Side-chain swaps in an antibody Fv modelled against a Nocardioides excisionase-family protein

The starting design was an antibody Fv whose heavy-chain loops and third light-chain loop sat against a loop-rich surface of the target, an excisionase-family DNA binding domain-containing protein from Nocardioides. Every structure and outcome here was predicted, and none was measured.

Target sequence: METQTVYEVADEFRCGREKIAKTAREHGIGMNLGGSAGWRFTAADKEALREALKPKQAVPVARRRRRRAAA

Starting design: VH: EVQLLESGGGLVQPGGSLRLSCAASGLDVEDSRMTWVRQAPGKGLEWVSGIYLIQGFIYYADSVKGRFTISRDNSKNTLYLQMNSLRAEDTAVYYCAKFDQRRYLLDYWGQGTLVTVSS VL: DIQMTQSPSSLSASVGDRVTITCRSSQGISNQLAWYQQKPEKAPQSLIYAASNLQSGVPSRFSGSGSGTDFTLTISNLQPEDFATYYCQQLWELPYTFGGGTKVEIK

Structure prediction before any mutation:
Amino acid sequence: METQTVYEVADEFRCGREKIAKTAREHGIGMNLGGSAGWRFTAADKEALREALKPKQAVPVARRRRRRAAA
Amino acid sequence: EVQLLESGGGLVQPGGSLRLSCAASGLDVEDSRMTWVRQAPGKGLEWVSGIYLIQGFIYYADSVKGRFTISRDNSKNTLYLQMNSLRAEDTAVYYCAKFDQRRYLLDYWGQGTLVTVSS
Amino acid sequence: DIQMTQSPSSLSASVGDRVTITCRSSQGISNQLAWYQQKPEKAPQSLIYAASNLQSGVPSRFSGSGSGTDFTLTISNLQPEDFATYYCQQLWELPYTFGGGTKVEIK
């Protein structure tokens, strides 16, 4: 199965490569191959990155707590 | 409780082949980042290979690339290391371990299986 | 590949001593460093992750510090069961290389 590079993901997300890499590392997403190979992301990793990159928003008090998956 | 159990080690001649197995319980190999680490007698630890997700990102250390193949059988919850073209320097205890992608460490290790490559 | 240089390669100490083991990486790795303990004829066991966080069940006499390229494992009040070899490992980028190890011998 194919993975995408940090360049491909950054282009798709219209987001800087360093922000992608930093977010990936902080949230345990993807894999850093090092050197020129760099980061690699699966389709599932991209979904996780989209969630991690969303602006933090206030958690509504009325939502008691719908199920929260530990990421 | 997570348990990892390696098997398949033994004595083999240079140029020969072995397949190591790592049977897992308490975790799903399919959803885990699994790793092989080896340790030559009296020496330090060497990272050998890793695999994660059923769609399979795989990485090999340069010292084994082209000779070793990591794989898994999700129905048996088992990780494998196929070792071909074995050399004396491949003599080591081989451990399987689980990489924890959130904490960044190898948090579970098996007991290891000894591979001896000797004439 | 990131090289990890561990020192000393061995040391001898008495029960009750404070010992310090250092690990240096060939490039910055932020806090992406783990420490492992390996007793003779046993598999390694994780002690510390992210440079300073103790794994569950690890005695509080173990501590880790450092960031960037220089890291330290400290064992306060050394106990007989702490006789072992200690390894650092960087987890910044593949391959996840280890330090050469430090053998701690109890006098």

Residues were numbered sequentially along each chain, not by an antibody scheme. Target Met31 was surrounded by heavy-chain Arg33, Tyr52 and Phe57 and light-chain Leu94. Light-chain Trp92, Glu93 and Leu94 together covered target Arg25 and the stretch from Met31 to Gly34, while heavy-chain Leu53 and Gln55 reached target Thr42 and Met1, respectively.

(1) The first mutant changed light-chain glutamate 93 to lysine and leucine 94 to phenylalanine. Glu93 had rested on target Asn32 and Gly34, while Leu94 touched Met31 and Leu33 and paired backbones with Asn32. It underperformed the start in silico. No reliable pose emerged, leaving charge reversal and added bulk both as possible causes.

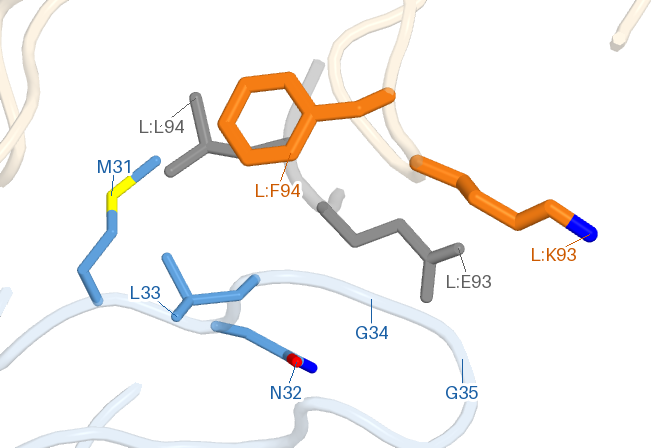
Light-chain leucine 94 to phenylalanine and glutamate 93 to lysine, with old side chains gray, new ones orange and target Met31 to Gly35 blue. In every panel, a dashed line is a polar contact in that particular model; the description keeps to bonds found in a majority of the models.

(2) Heavy-chain glutamine 101, which grazed target Gly28, went to leucine, and light-chain glutamate 93, beside target Asn32 and Gly34, to histidine. The pair underperformed the start in silico. Its placement was too uncertain for contacts to explain why.

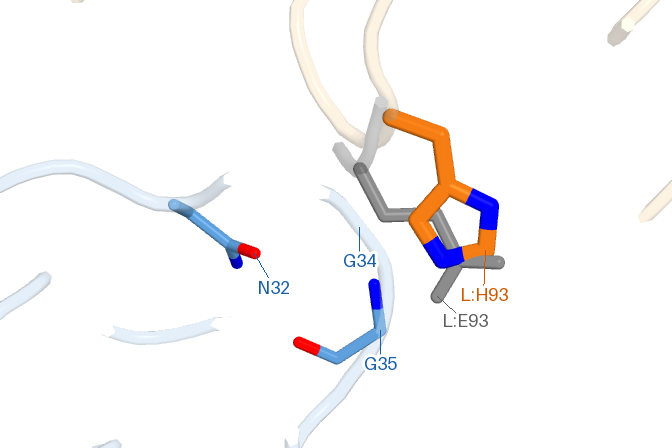
Light-chain glutamate 93 to histidine, with target Asn32, Gly34 and Gly35.

(3) The swaps were heavy-chain arginine 33 to asparagine and glutamine 55 to methionine. Arg33 had hydrogen-bonded to the target Gly30 backbone and touched Met31, and Gln55 had met target Met1. In silico, the mutant underperformed the start. It lacked a dependable pose, so neither swap could be singled out.

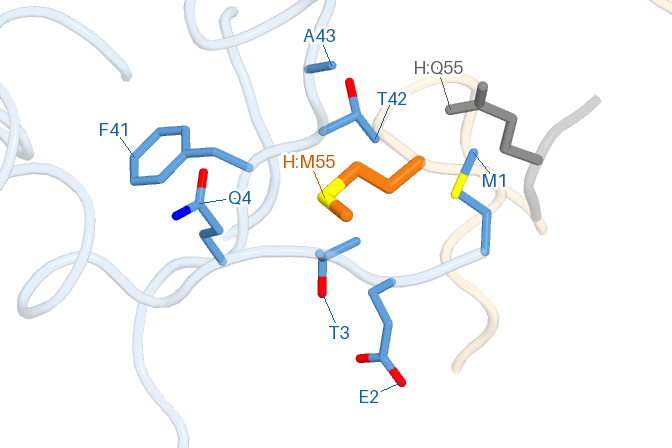
Heavy-chain glutamine 55 to methionine, laid onto the earlier pose near target Met1, Thr3 and Thr42.

(4) Light-chain serine 30 was changed to phenylalanine and tryptophan 92 to glutamate. Ser30 had made no lasting contact, while Trp92 lay against target Arg25 and hydrogen-bonded to it through its own backbone. This mutant outperformed the start in silico by a wide margin and became the current lead. Both new residues touched target Arg25, and Glu92 formed a salt bridge with it and hydrogen-bonded to target Asn32. An acid and an aromatic ring plausibly suited arginine's charged, flat tip, although their contributions were not separated.

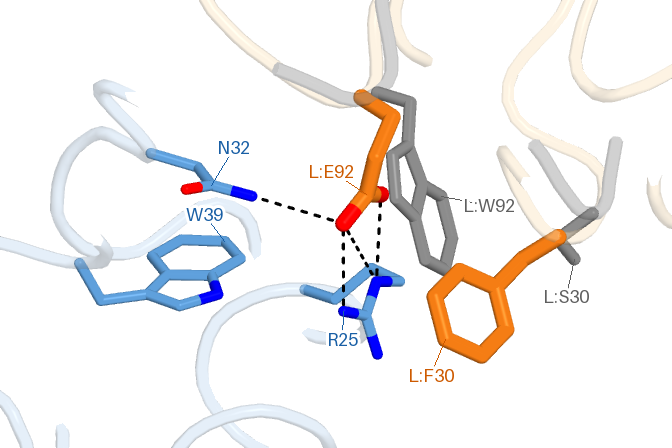
Light-chain tryptophan 92 to glutamate and serine 30 to phenylalanine, with target Arg25, Asn32 and Trp39.

(5) Heavy-chain glutamine 55, now paired backbone to backbone with target Met1, went to tryptophan, and light-chain glutamate 93, on target Asn32 and Gly34, to asparagine. The result greatly underperformed the current lead in silico. Asn93 kept the same neighbours and light-chain Leu94 gained target Leu33, but Trp55 found no stable partner. Losing either the Met1 bond or the negative charge may have mattered.

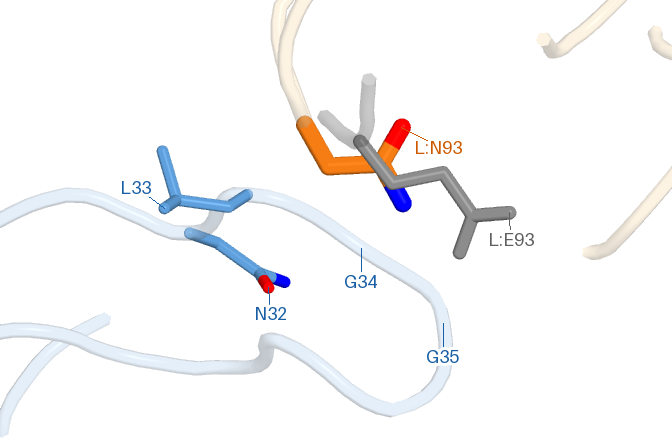
Light-chain glutamate 93 to asparagine, beside target Asn32 to Gly35.

(6) This mutant combined heavy-chain glutamine 55 to glycine with light-chain leucine 94 to aspartate. The old residues had made backbone hydrogen bonds with target Met1 and Asn32, respectively, and Leu94 had also touched Met31. It underperformed the current lead heavily in silico and could not be placed reliably. Glycine may have loosened its loop, and aspartate was probably a poor neighbour for nonpolar methionine.

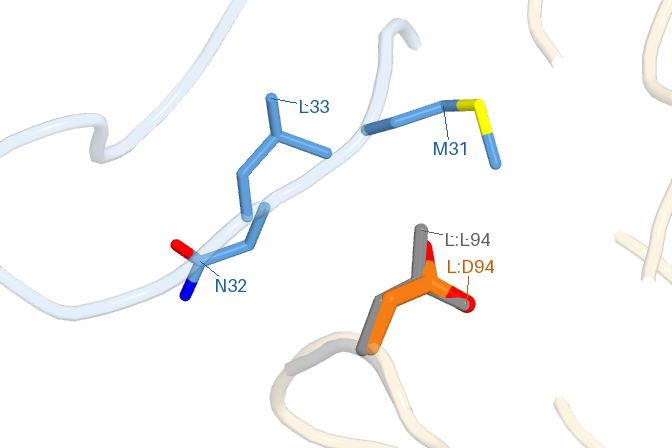
Light-chain leucine 94 to aspartate, laid onto the earlier pose by target Met31, Asn32 and Leu33.

(7) Heavy-chain arginine 33 to leucine and tyrosine 104 to aspartate accompanied light-chain phenylalanine 30 to asparagine. On the target, Arg33 had bonded to the Gly30 backbone, Tyr104 had bonded to the Arg25 backbone and touched Arg25 and Gly28, and Phe30 had leaned on Arg25. In silico, the mutant greatly underperformed the current lead. Its pose was unresolved, but removing both rings from beside Arg25 was a possible cause.

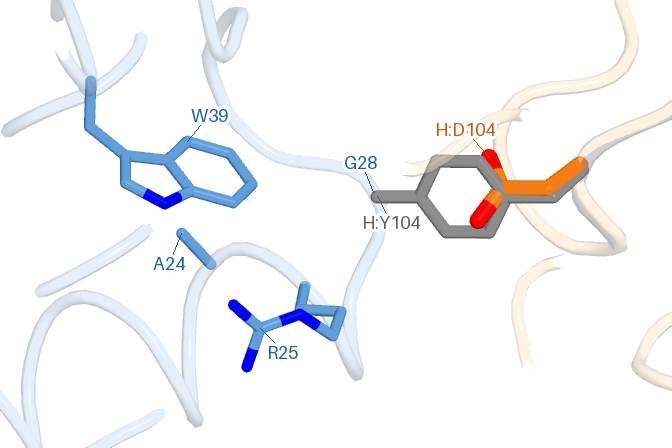
Heavy-chain tyrosine 104 to aspartate, laid onto the earlier pose near target Arg25, Gly28 and Trp39.

(8) Heavy-chain arginine 33, bonded to the target Gly30 backbone, was swapped to tyrosine, and light-chain leucine 94, against target Met31 and Asn32, to aspartate. The mutant underperformed the current lead by a large margin in silico. As in mutant 6, which shared Asp94, no clear pose formed, suggesting that charge was unwelcome beside Met31.

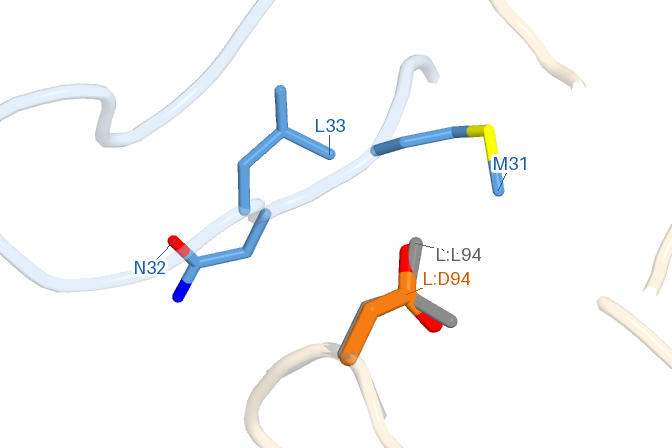
Light-chain leucine 94 to aspartate, overlaid on the earlier pose with target Met31 to Leu33.

(9) Heavy-chain leucine 53 went to histidine, glycine 56 to alanine and phenylalanine 57 to methionine. Of these, only Phe57 had a steady contact in the current lead, with target Met31. The mutant outperformed that design in silico, and all three swaps were carried forward. His53 touched target Met1 and Thr42, Ala56 only brushed the surface, and Met57 spread across target Thr3, Gly30, Met31, Arg40, Phe41 and Thr42. Heavy-chain Tyr59 and light-chain Tyr96 also reached Met31, while heavy-chain Arg33 lost its bond to Gly30. Flexible methionine may have followed this surface better than a rigid ring, though no swap was tested alone.

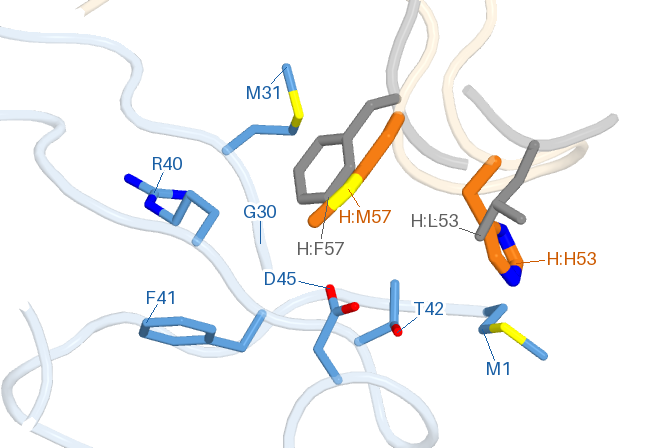
Heavy-chain phenylalanine 57 to methionine and leucine 53 to histidine, with target Met1, Met31 and Arg40 to Thr42.

(10) The swaps were heavy-chain alanine 56 to tyrosine and tyrosine 59 to methionine, plus light-chain phenylalanine 30 to tryptophan. On the target, Ala56 had skimmed Met1, Thr3 and Thr42, Tyr59 had covered Met31 and Leu33, and Phe30 had met Arg25. The combination underperformed the current lead in silico. Tyr56 hydrogen-bonded to target Glu2 and Trp30 kept Arg25, but Met59 held no steady contact, and heavy-chain Met57 left target Gly30, Phe41 and Thr42. The lost packing apparently outweighed the new bond.

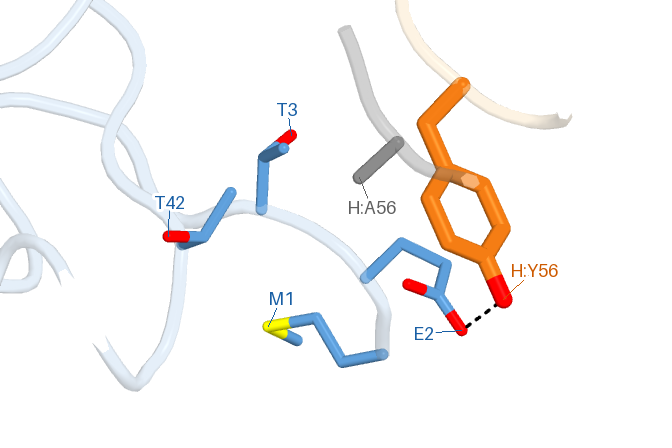
Heavy-chain alanine 56 to tyrosine, with target Met1, Glu2, Thr3 and Thr42.

(11) Heavy-chain glutamine 55 to methionine and arginine 102 to tyrosine joined light-chain phenylalanine 30 to tryptophan. Gln55 had grazed target Met1, Arg102 had bonded to the target His27 backbone, and Phe30 had touched target Arg25. In silico, this mutant markedly underperformed the current lead. Met55 and Trp30 kept the old contacts, while Tyr102 lay against target His27 and Arg64 without the hydrogen bond. Heavy-chain His53, Met57 and Gln101 also lost some packing, which may have contributed.

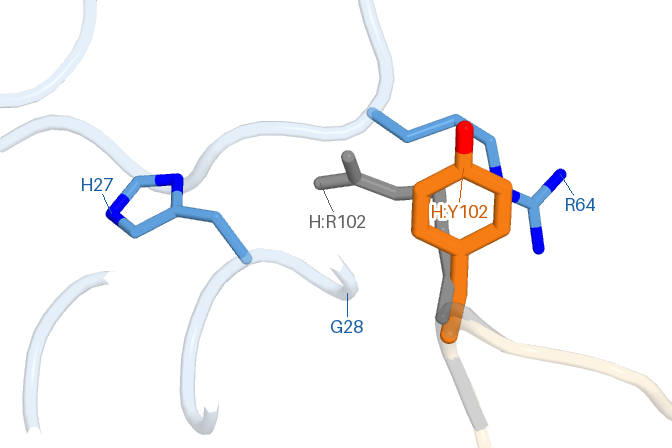
Heavy-chain arginine 102 to tyrosine, with target His27, Gly28 and Arg64.

(12) Light-chain phenylalanine 30, on target Arg25, was changed to isoleucine, and light-chain glutamate 93, on target Asn32 and Gly34, to aspartate. The mutant greatly underperformed the current lead in silico, with no trustworthy pose. Keeping the charge at 93 was not enough, perhaps because glutamate's reach or the ring at 30 mattered.

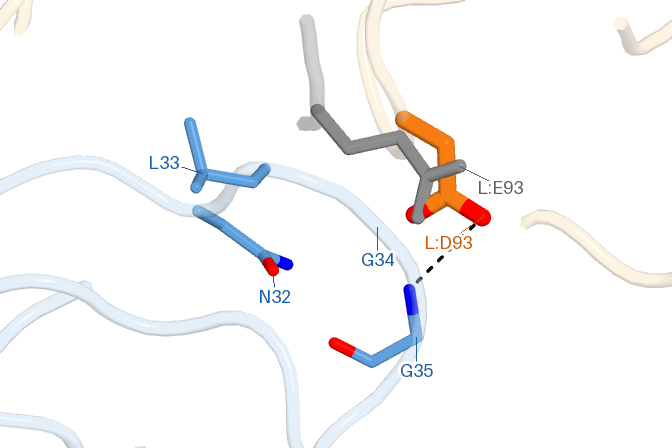
Light-chain glutamate 93 to aspartate, beside target Asn32 to Gly35.

(13) At the same two contact sites, light-chain phenylalanine 30 went to serine and glutamate 93 to lysine. These swaps underperformed the current lead by a wide margin in silico. The pose moved, Ser30 did not engage target Arg25, and Lys93 retained only target Gly34. Heavy-chain His53 gained a hydrogen bond to target Asp45, but heavy-chain Met57 lost part of its footprint. The heavy-chain gains apparently could not offset the losses.

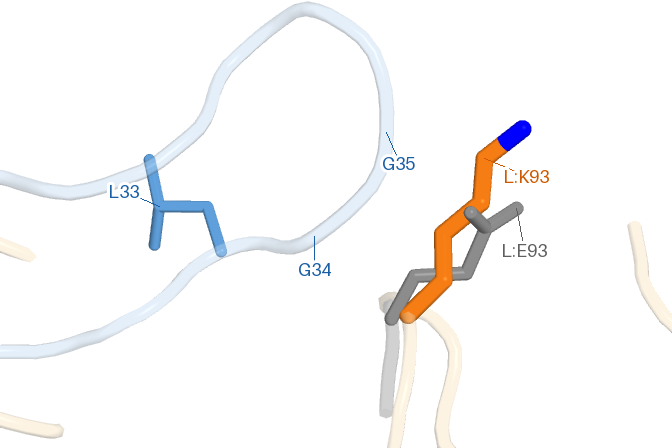
Light-chain glutamate 93 to lysine near target Leu33 to Gly35, with the old binder laid onto the new pose.

(14) This mutant changed light-chain phenylalanine 30 to methionine, leucine 94 to alanine and tyrosine 96 to arginine. On the target, Phe30 had touched Arg25, Leu94 had run along Met31 to Leu33, and Tyr96 had met Met31. It underperformed the current lead severely in silico, and its position was uncertain. Shrinking one neighbour of Met31 and charging another probably spoiled that residue's nonpolar surroundings.

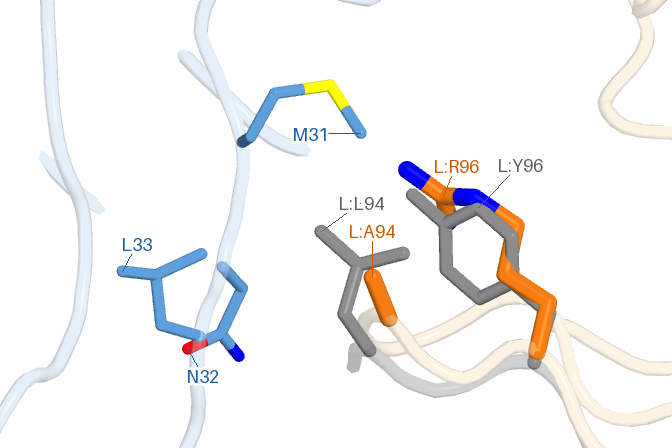
Light-chain leucine 94 to alanine and tyrosine 96 to arginine, laid onto the earlier pose by target Met31 to Leu33.

(15) Heavy-chain tyrosine 59 to serine came with light-chain phenylalanine 30 to valine and leucine 94 to isoleucine. Tyr59 and Leu94 had both covered target Met31 and Leu33, and Phe30 target Arg25. In silico, the mutant greatly underperformed the current lead. Val30 and Ile94 preserved their predecessors' contacts in a shifted pose, but Ser59 made no steady contact, and heavy-chain His53 and Met57 lost some packing. Together with mutant 10, this suggested a role for the ring at 59.

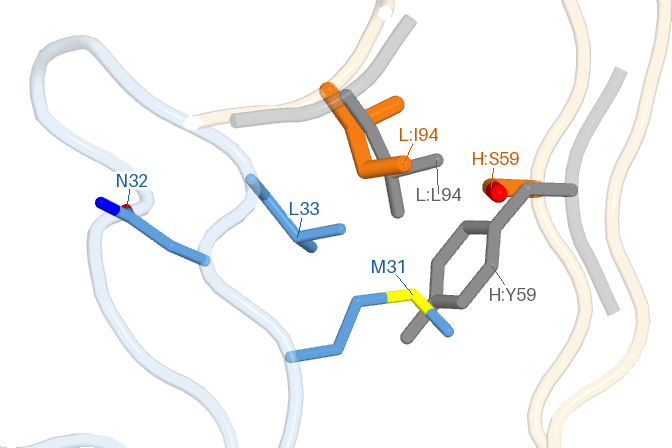
Light-chain leucine 94 to isoleucine and heavy-chain tyrosine 59 to serine, with target Met31 to Leu33.

(16) Heavy-chain tyrosine 104 was swapped to proline and light-chain tyrosine 96 to phenylalanine. Tyr104 had touched target Arg25 and bonded to its backbone, and Tyr96 had rested on target Met31. The mutant outperformed the current lead in silico and replaced it. Pro104 made no lasting contact, while Phe96 stayed on Met31. As the pose shifted, heavy-chain His53 traded target Thr42 for a hydrogen bond to Asp45, heavy-chain Gln55 touched target Met1 and bonded to Thr42, and heavy-chain Met57 left target Gly30 and Met31. The benefit may have come indirectly from this reseating, and neither swap could be credited alone.

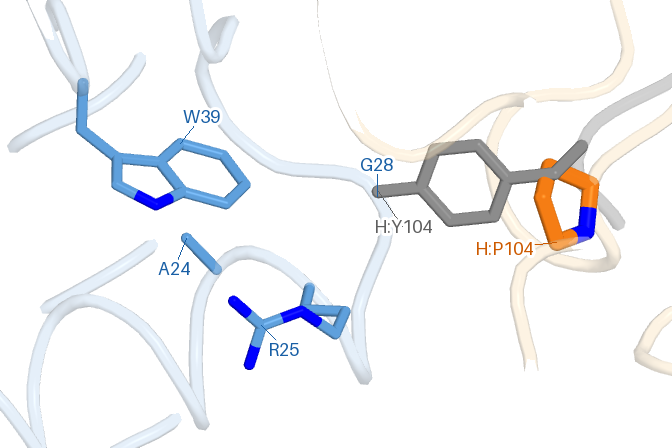
Heavy-chain tyrosine 104 to proline, with target Ala24, Arg25, Gly28 and Trp39.

(17) Light-chain glutamate 92 went to serine, glutamate 93 to glutamine and leucine 94 to proline. All had contacted target Asn32, with Glu92 also salt-bridged to target Arg25, Glu93 on Gly34 and Leu94 on Met31. The mutant underperformed the current lead heavily in silico and gave no dependable pose. Serine cannot form a salt bridge and proline lacks a backbone amide hydrogen, so the links to both Arg25 and Asn32 may have suffered.

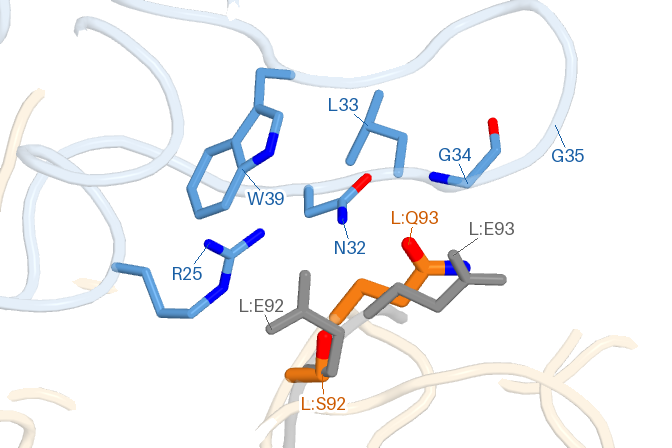
Light-chain glutamate 92 to serine and glutamate 93 to glutamine, laid onto the earlier pose near target Arg25, Asn32 and Gly34.

The best design overall was mutant 16, which also carried the swaps of mutants 4 and 9. It far outperformed the start in silico, and its interface was predicted with confidence.

Final design: VH: EVQLLESGGGLVQPGGSLRLSCAASGLDVEDSRMTWVRQAPGKGLEWVSGIYHIQAMIYYADSVKGRFTISRDNSKNTLYLQMNSLRAEDTAVYYCAKFDQRRPLLDYWGQGTLVTVSS VL: DIQMTQSPSSLSASVGDRVTITCRSSQGIFNQLAWYQQKPEKAPQSLIYAASNLQSGVPSRFSGSGSGTDFTLTISNLQPEDFATYYCQQLEELPFTFGGGTKVEIK

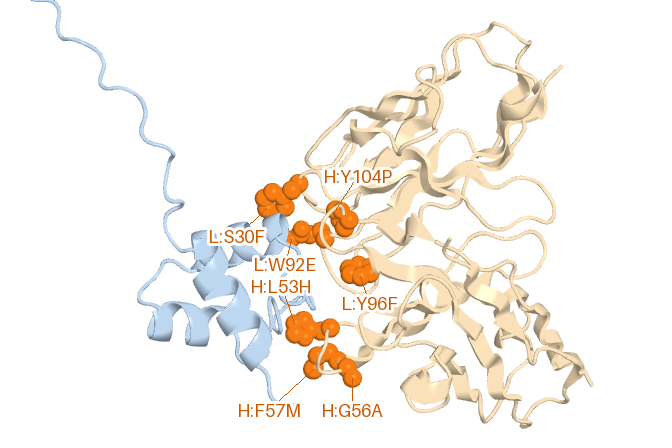
The whole final complex, with the target pale blue, the binder pale orange and side chains that differ from the start as orange spheres.

The predictions favored a binder that met target Arg25 with glutamate at light-chain 92 and phenylalanine at light-chain 30. Around target Met31 and Leu33 they favored uncharged, largely nonpolar side chains: light-chain Leu94 and Phe96 and heavy-chain Tyr52 and Tyr59. Target Asn32 was held by light-chain Glu92, Glu93 and the Leu94 backbone. At the patch formed by target Met1, Thr3, Thr42 and Asp45, the preferred heavy-chain set was flexible Met57 with hydrogen-bonding His53 and Gln55. The hydrogen bonds of heavy-chain Arg33 and Tyr104 appeared dispensable, although every mutant replacing Arg33 underperformed.

The predictions disfavored new charges beside target Met31, loss of the ring at heavy-chain 59, and every tested replacement of heavy-chain Gln55 or light-chain Phe30, Glu93 and Leu94, even by similar residues. Because swaps always came in combination, each single-position preference remained an inference.